# Designing a minibinder for bacterial aspartate 1-decarboxylase

Target sequence: MGKIRLMHAKLHRVRVTEANVGYIGSITIDPQLLDRVGILPLEEVDIVNLNNGKRFSTYVFPGEAGTGEVCPNGGAALLCQPGDLLIIYAYEERDRSEVLQQGHHARVIVADENNQIKQFFHQTLIPTEEGKGVSFHSDEIILNGQPKNNPILSEN

Starting binder: RRRRRRFSEEQLREDVEYWAELARRHGSISPSQRARILRAMRYAFEDQYEEALALYREFLRRR

The two are predicted to dock like this:
């Protein structure tokens, strides 16, 4: 068995509010978003820019609470423009055997146009039998305004 | 090493509703399935697990 990286937090479709090339490389994010999904200051995050397809990693600074601030800084600012939509992921390292015994849990925010929480949902891995497998569960509501139950991917 | 995360009581109540609905959908008749759900819940809440479990039990009683 080995170690795997599992997502524990995601900010989906947050909008860049400012890009500050002159500051230290990082991404500044409204702590209300960080706190709700459990991302700590200085935590490494992976970022996908939906407007240009670029991917990069950096670490997080907390901004001002309630403002909806999402600001790539330094080198990250060169990969973004204000108004770009981002997906931001935080991962944690788990032993695979531990996950098969204990499961896993992730928190996800879908942002509105002002980077306030539009949806909040969970994604979990629940052991099916000790050491044998996990089932995936999610309560995500599908995009485009149509409600949809999330699939349950595994019964093994 | 797991990272320590602290959630407010309001955030715990919101999260616990998910766990209660998960248990309703999938843990209805099997003590072993319920135990596996509670293990995953323990991981999810870490050292706030006892607080979360109390809210979880409170939520189930109101149903």
């Amino acid at each position: 068995m080995g170690k795997i990286r599992l997502m524990h937090a995601k900010l989906h479709r947050v909008r860049v509010t400012e890009a500050n090339v002159g500051y230290i490389g990082s991404i500044t994010i409204d702590p209300q978003l960080l706190d709700r999904v459990g991302i700590l200051p200085l935590e490494e995050v992976d970022i996908v820019n939906l407007n240009n397809g670029k991917r990069f990693s950096t670490y997080v600074f907390p901004g001002e609470a309630g403002t909806g601030e999402v600001c790539p800084n330094g080198g990250a600012a060169l990969l973004c423009q204000p108004g770009d939509l981002l997906i931001i992921y935080a991962y944690e390292e788990r032993d695979r055997s531990e996950v098969l015994q204990q499961g896993h849990h992730a928190r996800v925010i879908v942002a509105d146009e002002n980077n306030q929480i539009k949806q909040f949902f969970h994604q979990t891995l629940i052991p099916t039998e000790e050491g044998k497998g996990v089932s995936f569960h999610s309560d995500e509501i599908i995009l485009n305004g149509q409600p949809k139950n999330n699939p349950i991917l595994s019964e093994n | 090493r797991r990272r320590r995360r602290r959630f407010s009581e309001e955030q715990l109540r919101e999260d616990v509703e998910y766990w209660a609905e998960l248990a309703r959908r999938h843990g209805s008749i099997s003590p072993s399935q319920r135990a596996r759900i509670l293990r995953a819940m323990r991981y999810a809440f870490e050292d706030q697990y006892e607080e979360a479990l109390a809210l979880y039990r409170e939520f189930l009683r109101r149903r």

All structures and binding outcomes here come from computation, and none has been measured.

## F7L

Q: Binder loop residue F7 rests against target G38 and R107. What does leucine do in its place?

A: The variant ranks lower, so the starting design remains the incumbent, our best so far. L7 only grazes target R36 and R107, and binder R3 loses its salt bridge to target E43. Leucine probably cannot cover this surface as the broad ring does.

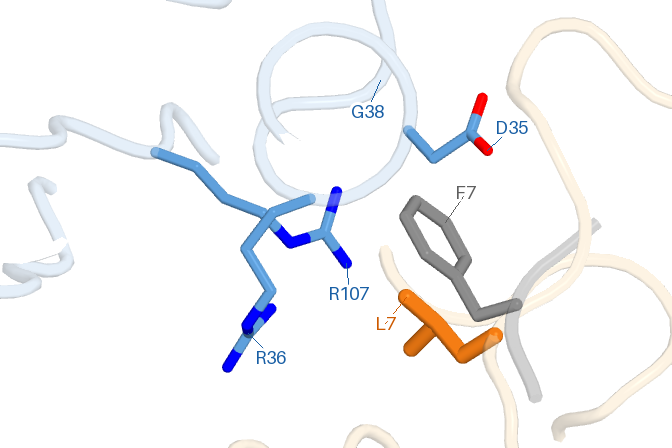
F7L near target R36, G38 and R107, with the old side chain gray, the new one orange and target residues blue. The close-ups each come from a single predicted structure, whose polar contacts are dashed; the description keeps to bonds found in a majority of the models.

## Y43E

Q: Y43, in the binder's second helix, hydrogen-bonds to target E92 and R94 and lies against R94 and H104. How does glutamate compare?

A: Predicted affinity decreases, and no reliable pose emerges. Glutamate could in principle pair with target R94, but losing the ring and bringing negative charge near E92 may outweigh that.

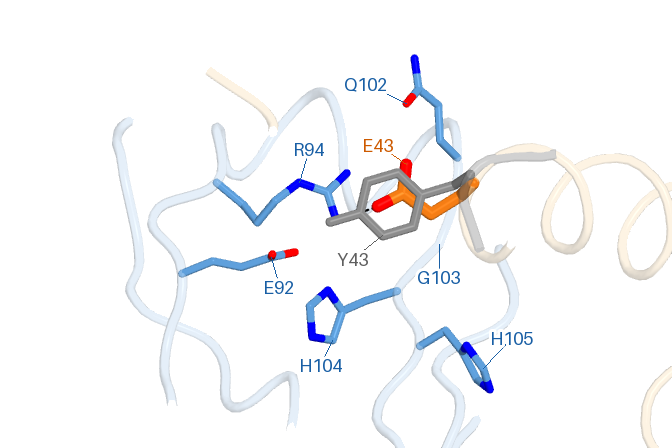
Y43E beside target E92, R94 and H104.

## D15E, R39N and Y43N

Q: Binder D15 forms salt bridges with target R36 and R107. Binder R39 bonds to the target's Q101 backbone and E130, while Y43 meets target E92, R94 and H104. What follows from D15E, R39N and Y43N together?

A: This variant is predicted to bind far worse and cannot be placed with confidence. Disturbing several polar anchors probably explains it, though their shares are unknown.

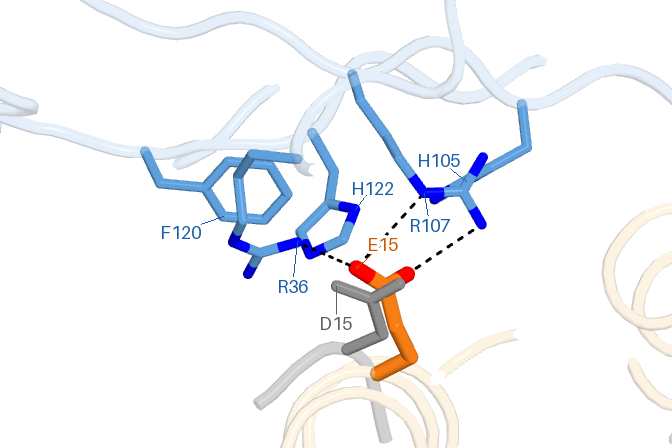
D15E among target R36, R107 and H122.

## R36A

Q: The binder's own R36, in the second helix, lies along target loop P127–E129 and hydrogen-bonds to its backbone. What if it becomes alanine?

A: Predicted affinity increases, making this the incumbent. A36 keeps only the contact with target P127, so the contacts alone do not explain the gain. Perhaps a small side chain fits more easily beside the loop; alanine also favors helices.

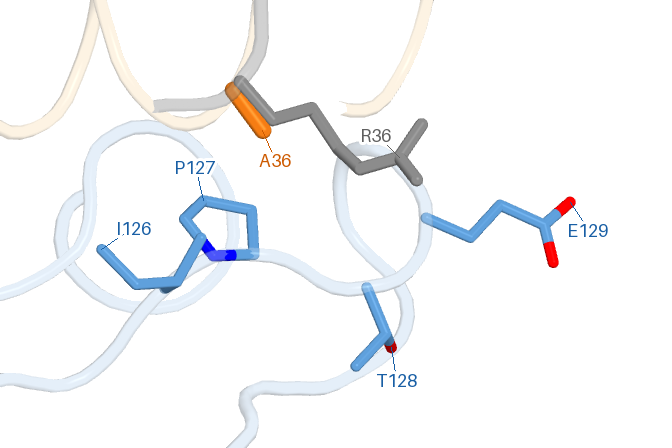
Binder R36A beside target P127, T128 and E129.

## E14M and A40V

Q: Binder E14, in the first helix, pairs with target R36, and binder A40, in the second, shares a backbone hydrogen bond with target Q102. Where do E14M and A40V leave us?

A: The variant ranks about the same and is not kept. M14 scarcely reaches target R36, while V40 nestles against target G103, H104 and T124. New packing may offset the lost salt bridge.

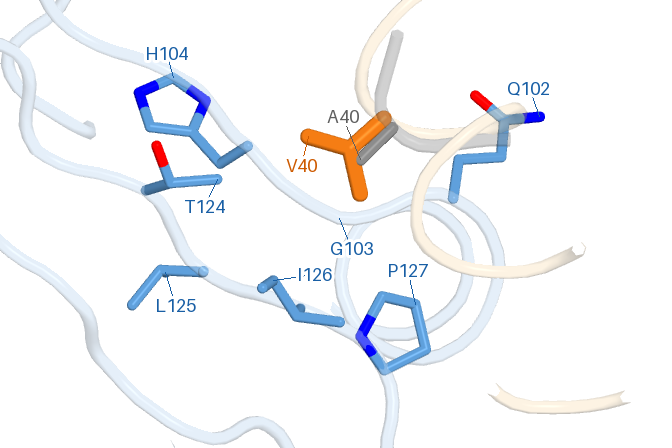
A40V near target Q102, G103, H104 and T124.

## Q11A, Y18W and W19F

Q: Along the binder's first helix, Q11 touches target R36, Y18 meets target H122, T124 and D139, and W19 covers target H105, T124 and I126. How do Q11A, Y18W and W19F fare?

A: The variant is predicted to bind better, and all three replacements carry forward. W18 retains a hydrogen bond to target T124 and adds packing against H137 and S138. F19 keeps target H105 and T124, and A11 still touches target R36. The rearranged rings may fit this strand surface better, but no replacement is tested alone.

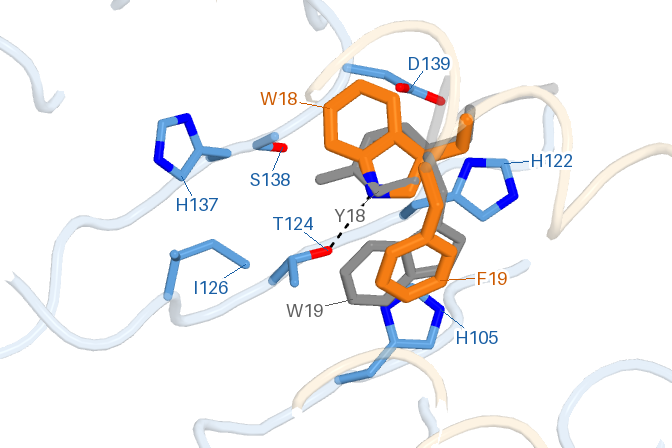
Y18W and W19F with target H105, H122, T124 and H137.

## R5V and Y43Q

Q: Binder loop residue R5 hydrogen-bonds to target H8 and touches G38; binder Y43 now hydrogen-bonds to target E92 and H104. What about R5V with Y43Q?

A: Predicted affinity decreases sharply. V5 touches target G38 and L40, while Q43 lies against target R94 and H104 and bonds to the H105 backbone. These contacts apparently cannot make up for the ring and the former hydrogen bonds.

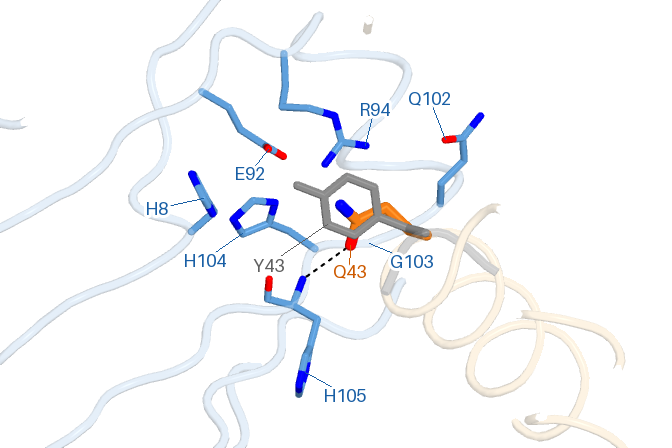
Y43Q among target E92, R94, H104 and H105.

## R4N, Q33E and F45E

Q: Binder R4 and F45 only brush target L40 and R107, respectively, and binder Q33 bonds to the target's E129 backbone. What do R4N, Q33E and F45E bring?

A: The variant ranks far lower, with no dependable pose. Repulsion between binder E33 and target E129 is plausible, although the other replacements may contribute.

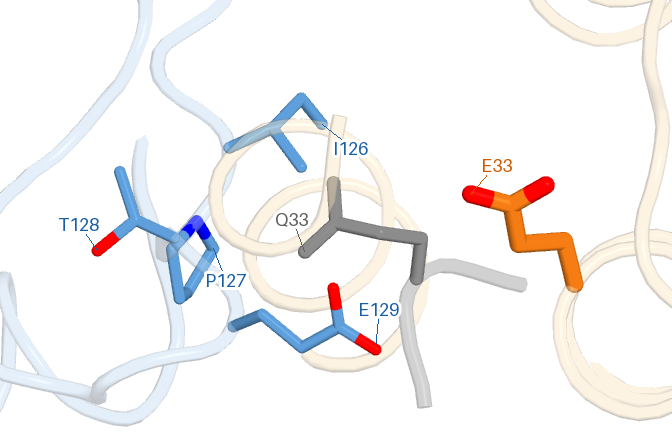
Q33E, overlaid on the incumbent's pose, near target P127 and E129.

## R4W and W18T

Q: Binder R4 grazes target L40, while binder W18 spans target H122 and H137–D139 and bonds to T124. What happens with R4W and W18T?

A: The result is predicted to bind much worse, and its placement is uncertain. Threonine probably leaves the broad tryptophan site underfilled, though R4W clouds the comparison.

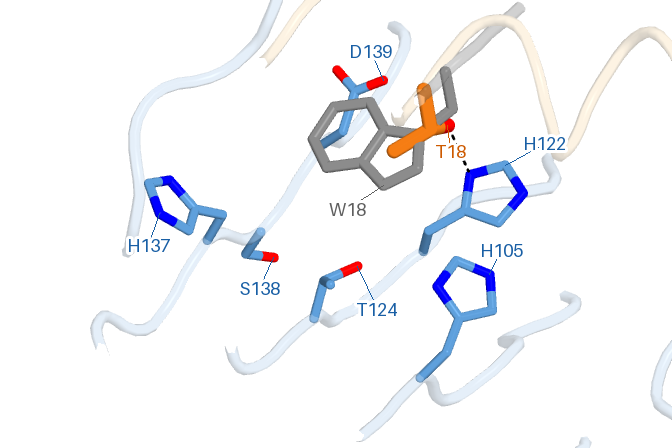
W18T beside target H122, T124, H137 and D139.

## A11M, A36S and R39Q

Q: Binder A11 touches target R36, binder A36 touches target P127, and binder R39 meets target Q102 and the Q101 backbone. How do A11M, A36S and R39Q compare?

A: Predicted affinity decreases greatly. The packing partners remain, and S36 adds a hydrogen bond to the target's P127 backbone, but Q39 loses the one to target Q101. That loss, or serine's weaker helix preference, may be responsible.

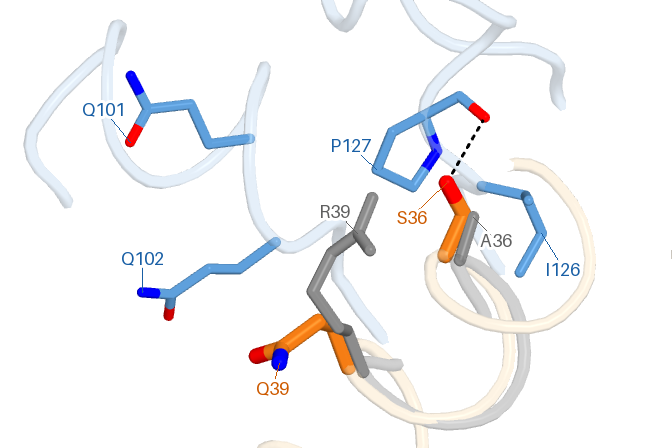
A36S and R39Q near target Q101, Q102 and P127.

## D15Y

Q: Binder D15 bridges target R36 and R107 and now hydrogen-bonds to H122. What does tyrosine do here?

A: It ranks far lower, and no trustworthy pose is found. This lone replacement suggests that the site between the target's arginines needs a compact, negatively charged side chain.

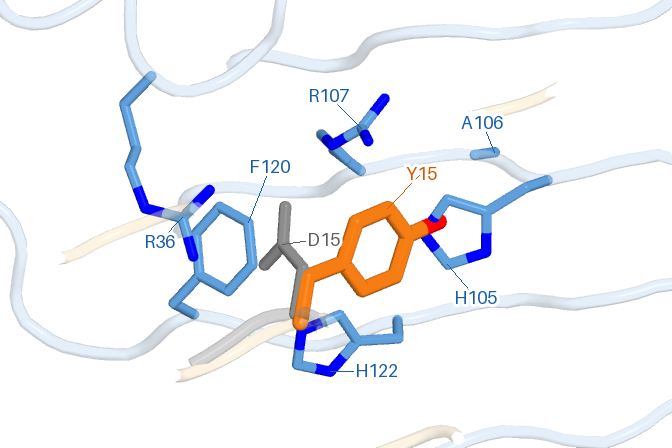
D15Y, overlaid on the incumbent's pose, among target R36, R107 and H122.

## I29G and A40T

Q: Binder loop residue I29 has no lasting target contact, and binder A40 bonds backbone to backbone with target Q102. What comes of I29G and A40T?

A: The variant ranks higher and becomes the incumbent. T40 keeps that bond, adds a side-chain hydrogen bond to the same backbone, and touches target G103 and I126. Threonine seems to offer packing, as valine does, plus a useful hydroxyl. G29 stays clear of the target but could help by reshaping the loop.

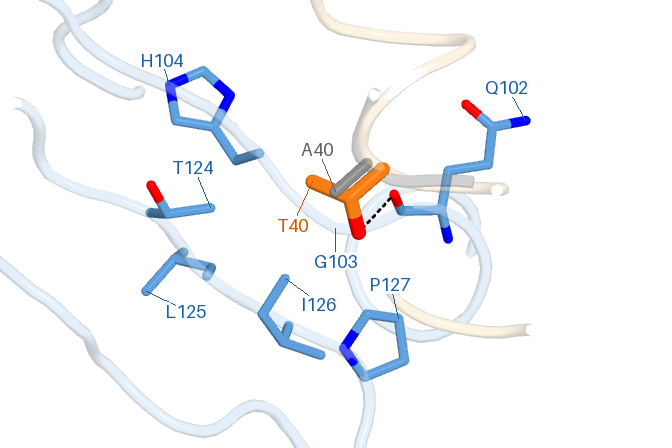
A40T beside target Q102, G103 and I126.

## E14R, F19H and H26W

Q: In the binder's first helix, E14 pairs with target R36, F19 covers target H105 and T124, and H26 bonds to target H137. What is the effect of E14R, F19H and H26W?

A: The variant is predicted to bind far worse. W26 keeps a bond to target H137 and adds contact with S135, but H19 loses target T124, and R14 puts positive charge beside target R36. Repulsion and reduced packing are the likely costs.

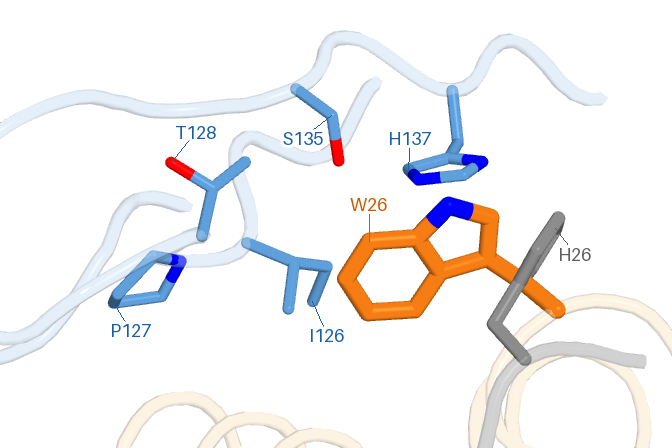
H26W near target I126, S135 and H137.

## R3Q and F19H

Q: Binder R3 now lacks a steady partner, and binder F19 lies against target H105 and T124. What if F19H comes with R3Q instead?

A: Predicted affinity decreases. Q3 skims target L40 and P41, while H19 again misses target T124. Both histidine variants point toward a preference for a nonpolar ring, although neither isolates it.

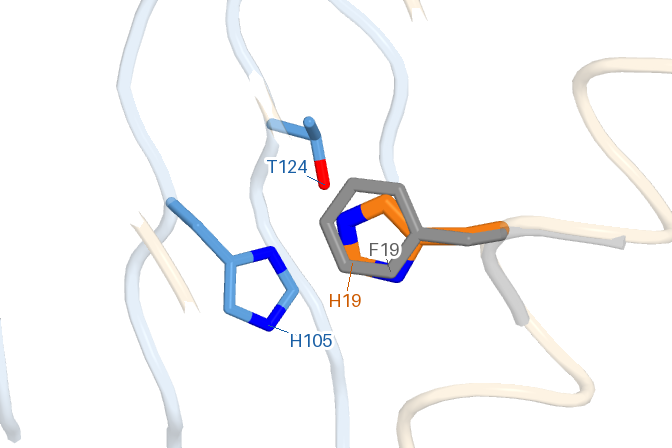
F19H beside target H105 and T124.

## E17R

Q: E17, in the binder's first helix, makes no persistent target contact. How does arginine fare?

A: Predicted affinity is essentially unchanged, and the incumbent stays. Binder R5 loses its salt bridge to target E92, but R17 remains outside the interface, which probably explains the tolerance.

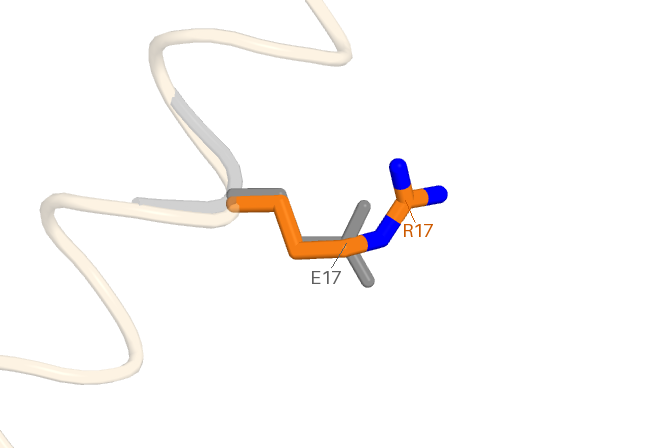
E17R, with no target residue close enough to draw.

## F45L and E46G

Q: Binder F45 brushes target R107, and the binder's neighboring loop residue E46 has no regular partner. What do F45L and E46G change?

A: The variant ranks about level, and neither replacement is kept. Neither new residue holds the target. Elsewhere, binder S32 gains a bond to target E129 while some bonds lapse, including that of binder D15 to target R36. These shifts do not clearly explain the tie.

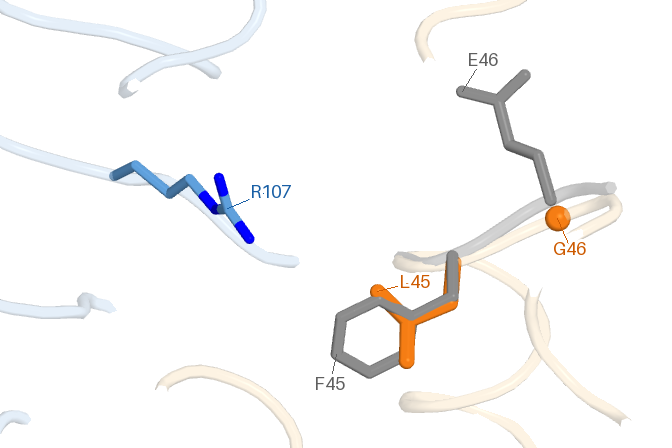
F45L and E46G near target R107.

## The resulting design

The best design carries Q11A, Y18W, W19F, I29G, R36A and A40T. It is predicted to bind far better than the start, with a confidently modelled interface.

Final binder: RRRRRRFSEEALREDVEWFAELARRHGSGSPSQRAAILRTMRYAFEDQYEEALALYREFLRRR

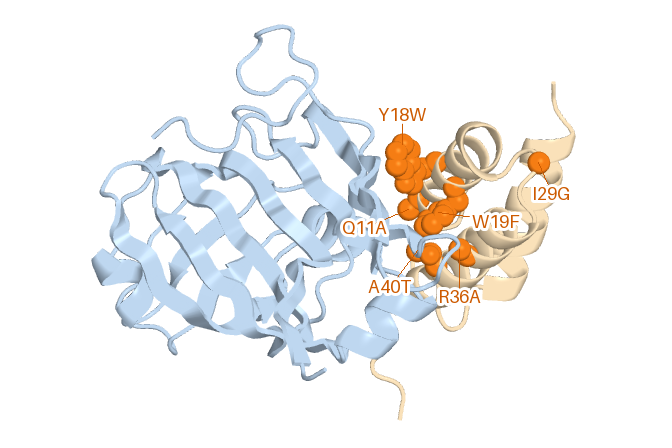
The whole final complex, with the target pale blue, the binder pale orange and side chains that differ from the start as orange spheres.

## What this target wants

On the binder's first helix, the predictions favor acidic residues facing the target's arginines: D15 between R36 and R107 and, less certainly, E14 beside R36. They also favor binder W18 and F19 across the target strands carrying H105, H122, T124 and H137, and the ring of binder F7 against target G38 and R107.

On the second helix, they favor a small A36 against target P127, a hydrogen-bonding T40 at target Q102, and Y43, whose ring and hydroxyl suit target E92, R94 and H104. Support for binder positions 14, 18, 19 and 40 comes only from combined replacements.

The predictions argue against removing the rings at binder positions 7, 18 or 43, putting a bulky neutral residue at 15, or placing like charges beside target R36 or E129.